Design review of a nanobody against a Vulcanisaeta MOFRL family protein

The only tryptophan in the target, a MOFRL family protein from an unclassified Vulcanisaeta, lies in a loop at the site reviewed here. The site also takes in largely nonpolar strand residues, parts of several helices, and loops bearing polar and charged groups. The binder is a nanobody of 115 residues. Every structure and every effect on binding described here is computed, and none is measured.

Target sequence: MIASNMDVLTDLANYAKSLGMESLILTSRMDGEAREVGRYLASIALEARFRGVPIRRGLILSGGEPTVTVVGNGRGGRTTEMCMGFALSVRGVDGVSMISMATDGIDGNMDAAGCVTDGHLIDEAIKLGIDPVNELRNNNTAFVFERTNTIIRTGWTGSNLNIVTAIYVSGY

Starting nanobody: QVQLQESGGGLVQAGGSLRLSCAASGSTGRFLRSTWYRQAPGKQREWVATMYGPILPQYASSVEGRFTLSRDNAKNTVYLQMNSLKPEDTAVYYCNLTYGGLQYWGQGTQVTVSS

A model of the two together, with the target as the first chain:
């Protein structure tokens, strides 16, 4: 193992600092169902957005190894399910966004490393004729982010199956 | 609707620098994905660089190390800093901003690099 999840988070924090952005590493130990982790991350983003806690503006960084319970036949993975849970939970809210990305870049079901989303992703998908809740039920979340042009195709290479997220809060 | 205004193009000698700007107006100015493309005369449009959210830049191999993306969220503006310019970088540069599946294009700005 060449780099840990915390090493990646630390690199991101240093990069954010070089850009003049505040950042906070929340945890390297995310666990549980990816869509629910995304929903919980949205609650953190909303607190920051409306209350300035834990940070008023900047990046909230986290990582871990959430899982997906597959019940459908669609294309997706931990990152896109996490992005969907986040997007549904911040729907209609300006000033928050999230990147979720797999550090190993190996997902045979997705030709992608992750996604970026915000509070308008859901409504834009609906304008494209997509039912995002139904796509989530079918484990078909990659389709949503491909169609909205918010999928990330190039990630880090490595042997880890870790997920890294960056929540951006643009300010109060 | 979002409207984009590109600026910063011009004539520069090889080895010089330019900074392109893409300013968004007309709505909130949020960007999930911001991309620069370029098109030289007689060639197809070529991807140059993409910024995912505020932090994750990716570059075409032909410009990596020379070009830098950045953004100013307060001004709803994306920048492309172009250093060590070569005659091969001569093109019209286009800004593309994406949020929620909608793509917005600027009109393009000419960059000409003389030898």

Numbering runs sequentially along each chain and follows no antibody scheme. Each variant is built on, and compared with, the best design so far, called the parent.

In the starting model, the binder's CDR2 supplies much of the interface. Its Tyr52 rests on target Ile152, Pro54 on target Met21 and Tyr168, Ile55 on target Leu59, Leu56 on target Met101, and Pro57 on target Tyr15, while its Gln58 hydrogen bonds to the backbone of target Thr154. In CDR1, Leu32 lies against target Val116, Thr117, Asp118 and Thr150, and Arg33 hydrogen bonds to target Asn149. Framework Asn73 hydrogen bonds to target Tyr168, and Leu102 of CDR3 meets target Glu124.

The first variant is Tyr52→Leu/Pro54→Ile in CDR2, and the predicted call is that it greatly reduces binding. In the parent, these two rings cover target Ile152, Met21 and Tyr168. The variant cannot be placed reliably on the target, so its contacts are unknown. Both replacements are hydrophobic, which suggests that shape or loop stiffness matters beyond nonpolar character, though neither change can be blamed alone.

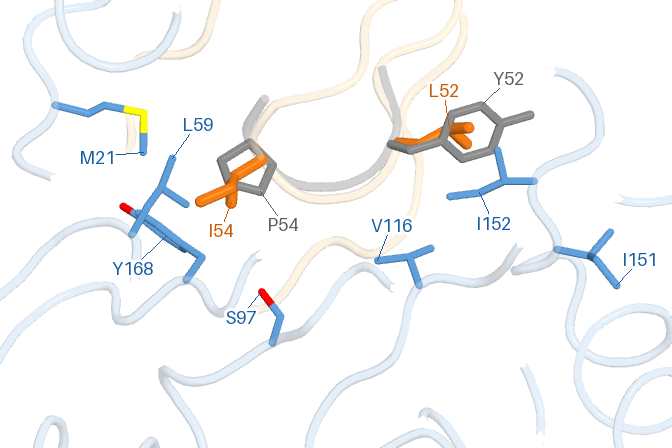
Tyr52→Leu/Pro54→Ile is laid onto the parent's pose near target Met21, Ile152 and Tyr168, with old side chains in gray, new ones in orange and target residues in blue. Each close-up shows one of several predicted models, with close polar atoms joined by dashes; some don't hold up in repeat predictions, and the text doesn't count them.

Following Thr28→Ser/Leu32→Pro in CDR1, predicted affinity decreases relative to the parent. Binder Thr28 has no lasting contact with the target, whereas Leu32 covers the patch around target Val116 and Thr150. No dependable binding geometry emerges for the variant. Proline would shorten the reach into that patch and constrain the backbone, making it the likelier cause, although the pair is not separated.

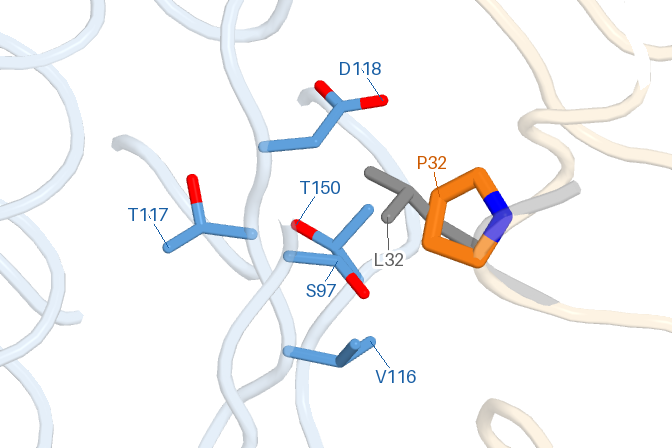
Leu32→Pro is overlaid on the parent's pose beside target Val116, Thr117, Asp118 and Thr150.

If Arg33→Asp/Gly100→His is made, the binder is expected to bind far worse. In the parent, Arg33 of CDR1 hydrogen bonds to target Asn149, and Gly100 of CDR3 only grazes target Glu124. Where the variant sits is uncertain. An aspartate may be unwelcome near a surface that already carries Asp118 and Glu124, and a histidine may need room that glycine does not.

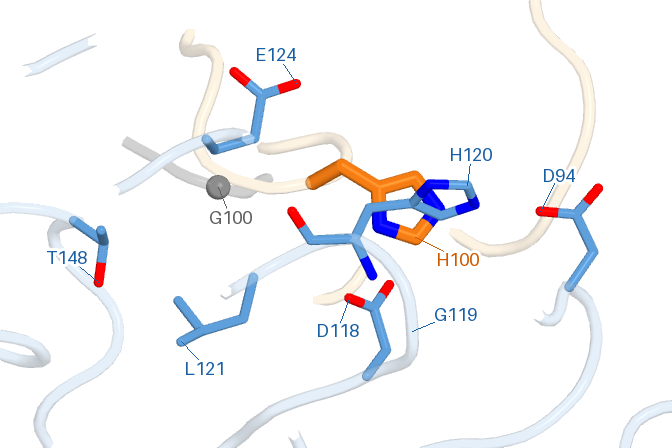
Gly100→His is superimposed on the parent's pose near target His120, Leu121 and Glu124.

Next comes Ile55→Pro in CDR2, and the prediction is that it enhances binding. The isoleucine leans on target Leu59, while the proline meets target Met21 and Tyr168 as the binder shifts. Binder Pro54 leaves target Met21 and gains target Ser97, binder Tyr52 reaches target Ile99, and binder Arg33 adds a hydrogen bond to the backbone of target Ile151. Consecutive prolines probably hold the loop in a shape that suits these strands. This variant becomes the parent.

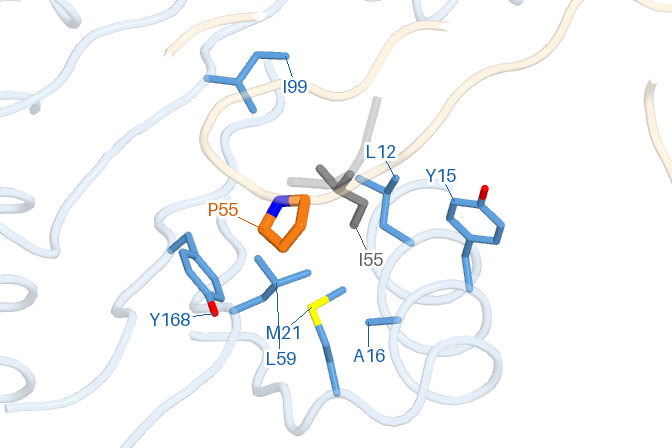
Ile55→Pro is shown among target Tyr15, Met21, Leu59 and Tyr168.

With the new parent as reference, modelled affinity decreases after Pro55→Phe. The phenyl ring spreads over target Leu59, Ser97, Met98, Ile99, Val116 and the stretch from Ala166 to Tyr168, but binder Pro54 loses its hold on target Ser97, Met98 and Ile99. The large side chain appears to take its neighbor's place while giving up proline's rigidity. A residue can touch more of the target and still make a poorer design, and Pro55 stays.

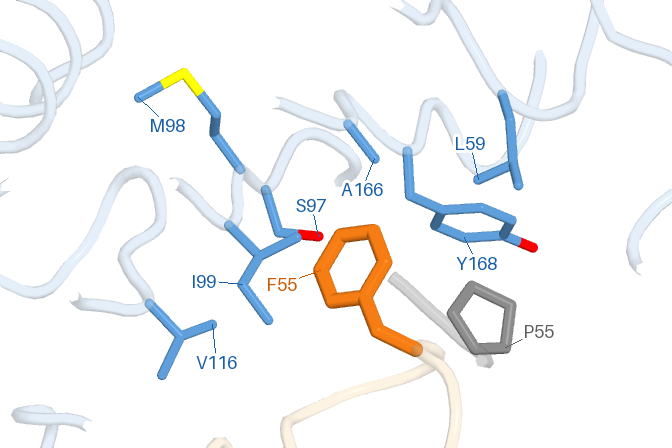
Pro55→Phe is shown with target Leu59, Ser97, Met98, Ile99 and Tyr168.

If Gly53→Arg/Pro54→Ser is made in CDR2, the nanobody is predicted to bind much worse. The parent's Gly53 just brushes target Ser97, Val116 and Tyr168, and its Pro54 sits on target Ser97, Met98, Ile99, Ala166 and Tyr168. The model finds no convincing placement for the variant. Crowding by a long, charged arginine, loss of the proline's nonpolar ring, or both could be responsible.

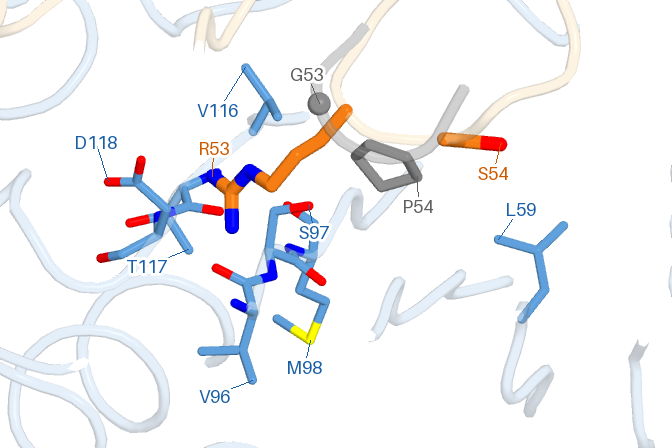
Gly53→Arg/Pro54→Ser is laid onto the parent's pose near target Ser97, Met98, Val116 and Asp118.

For Leu32→Tyr/Gly101→Asn, the computed call is a large reduction in binding. In the parent, Leu32 still fits against target Val116, Thr117, Asp118 and Thr150, and the backbone of Gly101 in CDR3 hydrogen bonds to target Asn149. The variant's own contacts cannot be assigned with confidence. Tyrosine may be too bulky for the leucine's patch, and asparagine may reshape the CDR3 turn. Both replacements of Leu32 fare badly, but each comes with a second change.

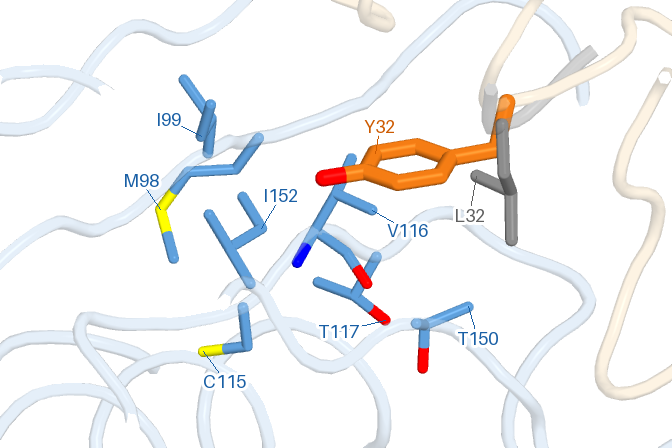
Leu32→Tyr is overlaid on the parent's pose among target Ile99, Val116, Thr150 and Ile152.

Computed affinity falls sharply following Leu56→Val in CDR2. In this parent, the leucine nestles among target Tyr15, Leu59 and Trp156, the lone tryptophan. With valine, the binder has no well-defined position. Valine is also nonpolar, but it is shorter and branches next to the backbone, so it plausibly cannot fill this aromatic and aliphatic cluster. Here the loss belongs to a single change.

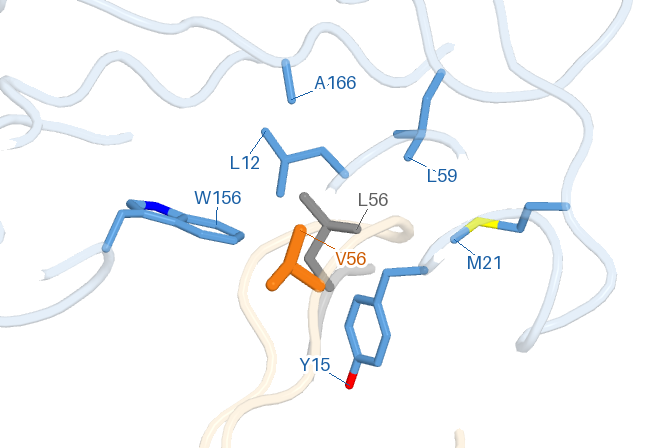
Leu56→Val is superimposed on the parent's pose beside target Leu12, Tyr15, Leu59 and Trp156.

If Thr28→Ser/Thr98→Pro is made, the binder is expected to bind better. Position 28 in CDR1 has no persistent contact before or after, and position 98 in CDR3 lies against target Asn149 either way. The differences appear elsewhere: binder Gln58 gains a hydrogen bond to the backbone of target Thr154, and the backbone of binder Gly100 gains one to target Glu124. Meanwhile, target Asn149 loses its hydrogen bond with binder Gly101 and its packing with binder Gln103. Proline may steer CDR3 toward the glutamate, although a contribution from the serine cannot be excluded. Both changes pass into the new parent.

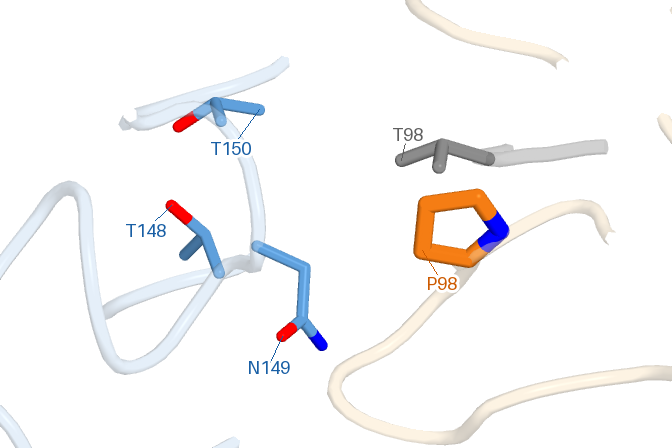
Thr98→Pro is shown next to target Thr148, Asn149 and Thr150.

The next variant, Leu56→Met/Pro98→His, is predicted to reduce binding greatly. The parent's Leu56 touches target Leu12, Tyr15, Leu59 and Trp156, whereas the methionine lies on target Ile99. Binder position 98 moves from target Asn149 to target His120. The whole nanobody shifts, and its Arg30 loses a salt bridge to target Asp118 along with its packing on that residue and target His120. Either change could start this rearrangement, though methionine's absence from the cluster is consistent with a preference for leucine's shape.

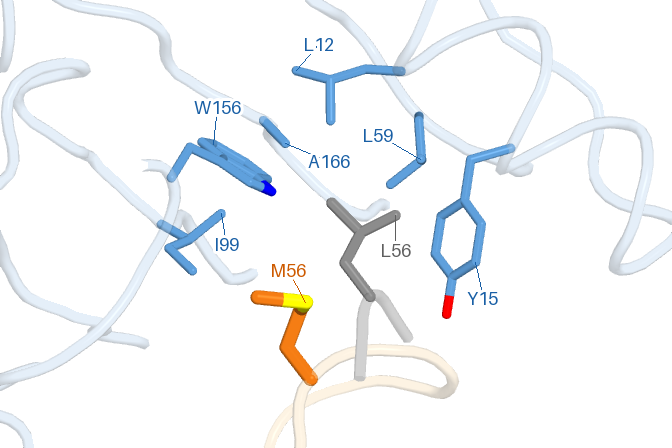
Leu56→Met is shown with target Leu12, Tyr15, Leu59, Ile99 and Trp156.

Following Arg30→Lys in CDR1, predicted affinity decreases steeply from that of the parent. The arginine lies against target Asp118 and His120 and forms salt bridges with target Asp118 and Glu124. The lysine variant docks differently, with position 30 hydrogen bonding to the backbones of target Gly95 and Gly171. Since the charge is unchanged, the likely difference is arginine's broad, flat guanidinium group, which can span neighboring carboxylates more readily than lysine's amine.

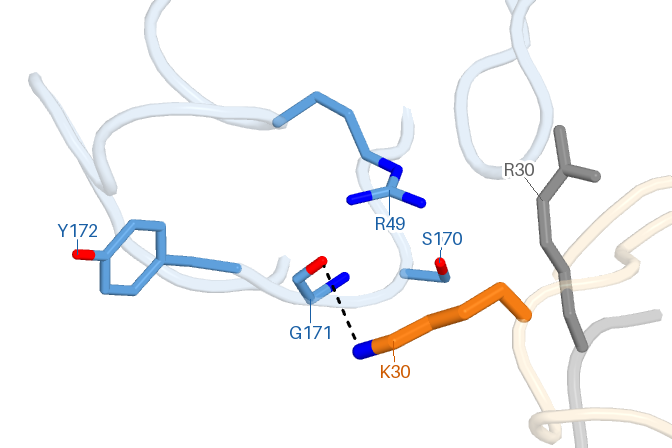
Arg30→Lys is shown near target Arg49, Ser170, Gly171 and Tyr172, with the parent laid onto the variant's pose.

If Arg30→Lys/Gly100→Thr is made, the modelled binder again binds far worse. The lysine leaves the arginine's acidic partners and only skims target Arg49, Asp94, Gly95, Ser170 and Gly171. The threonine keeps no regular contact, where the glycine backbone bonds to target Glu124. As the binder shifts, its Leu32 comes off target Thr150 and its Pro54 off target Ser97 and Met98. Lysine alone is enough for a large predicted loss, so all that can be said of threonine is that it offers no rescue.

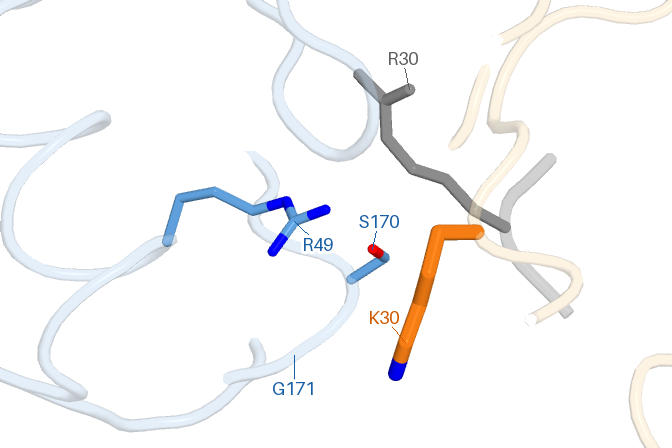
Arg30→Lys appears beside target Arg49, Ser170 and Gly171, with the parent overlaid on this variant's pose.

For Gly53→Ser/Gly101→Leu, the predicted call is reduced binding. The serine turns a glancing contact into a hydrogen bond with target Ser97. The leucine reaches target Leu128, in place of the glycine's backbone hydrogen bond to target Glu124. Binder Gly100 also loses its bond to that glutamate, binder Arg30 no longer packs against target Asp118, and binder Leu56 lets go of target Leu59. The new contacts seem not to repay these losses, and the two changes cannot be judged separately.

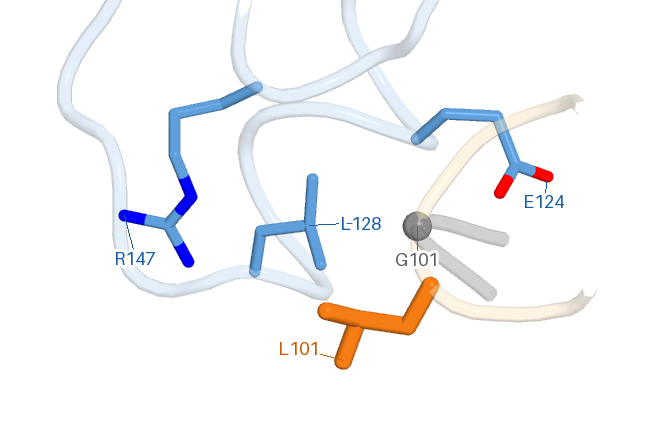
Gly101→Leu is shown with target Glu124, Leu128 and Arg147.

Expected affinity decreases after Gly53→Leu/Pro98→Thr. The leucine settles against target Ser97, which glycine scarcely reaches, and the restored threonine stays on target Asn149. CDR3 returns to its earlier contacts: Gly101 and Gln103 regain their backbone bond and packing with target Asn149, and Gly100 loses its bond to target Glu124. This reversal supports the idea that binder Pro98 orients the loop, though the leucine may share in the outcome.

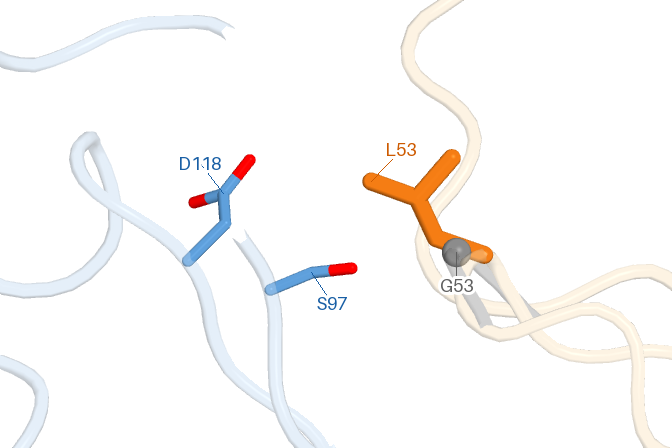
Gly53→Leu is shown beside target Ser97 and Asp118.

If Arg33→Ile/Gly53→Leu is made, the binder is predicted to bind about equally well. Binder position 33 trades hydrogen bonds to the backbones of target Asn149 and Ile151 for nonpolar contact with target Val116 and Thr150, and the leucine again rests on target Ser97. Binder Gly101 gains a backbone bond to target Asn149, while binder Tyr52 loses target Val116. Neither Arg33 nor Gly53 therefore looks indispensable. That points toward the loss of Pro98 as the trouble in the preceding variant, unless isoleucine is offsetting a cost of the leucine here. The parent is retained.

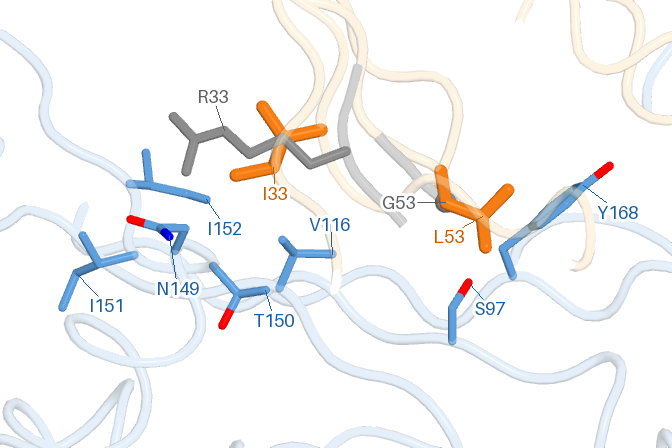
Arg33→Ile/Gly53→Leu is shown among target Ser97, Val116, Asn149, Thr150 and Ile151.

The best design overall carries Thr28→Ser/Ile55→Pro/Thr98→Pro. It is predicted to bind far better than the starting nanobody, and its interface is modelled with moderate confidence.

Final sequence: QVQLQESGGGLVQAGGSLRLSCAASGSSGRFLRSTWYRQAPGKQREWVATMYGPPLPQYASSVEGRFTLSRDNAKNTVYLQMNSLKPEDTAVYYCNLPYGGLQYWGQGTQVTVSS

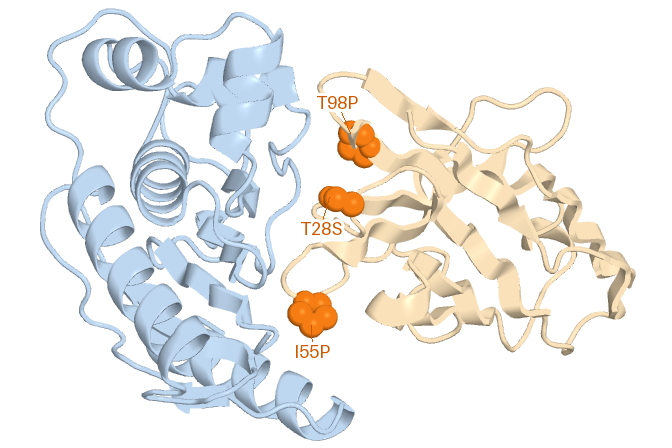
The whole final complex is shown with the target in pale blue, the binder in pale orange, and the side chains from Thr28→Ser/Ile55→Pro/Thr98→Pro as orange spheres.

Against this target, the predictions favor a stiff, closely fitted nonpolar CDR2. Binder Pro55 belongs on target Met21 and Tyr168, where it outperforms isoleucine and phenylalanine, and binder Leu56 belongs among target Leu12, Tyr15, Leu59 and Trp156. On the acidic part of the site, they favor arginine at binder position 30, bridging target Asp118 and Glu124. These three preferences rest on single changes and are the firmest.

Paired changes give weaker support for keeping binder Leu32 on the patch around target Val116, binder Tyr52 and Pro54 on the surface around target Ile99, and binder Pro98 by target Asn149. The same holds for binder Gly100 and Gly101, whose backbones bond to target Glu124. Binder positions 33 and 53 allow some latitude, accepting isoleucine and leucine together. The predictions argue against assuming that lysine can stand in for arginine or valine for leucine, against bulk that displaces a well-seated neighbor and, more tentatively, against a negative charge at binder position 33 or side chains on those CDR3 glycines.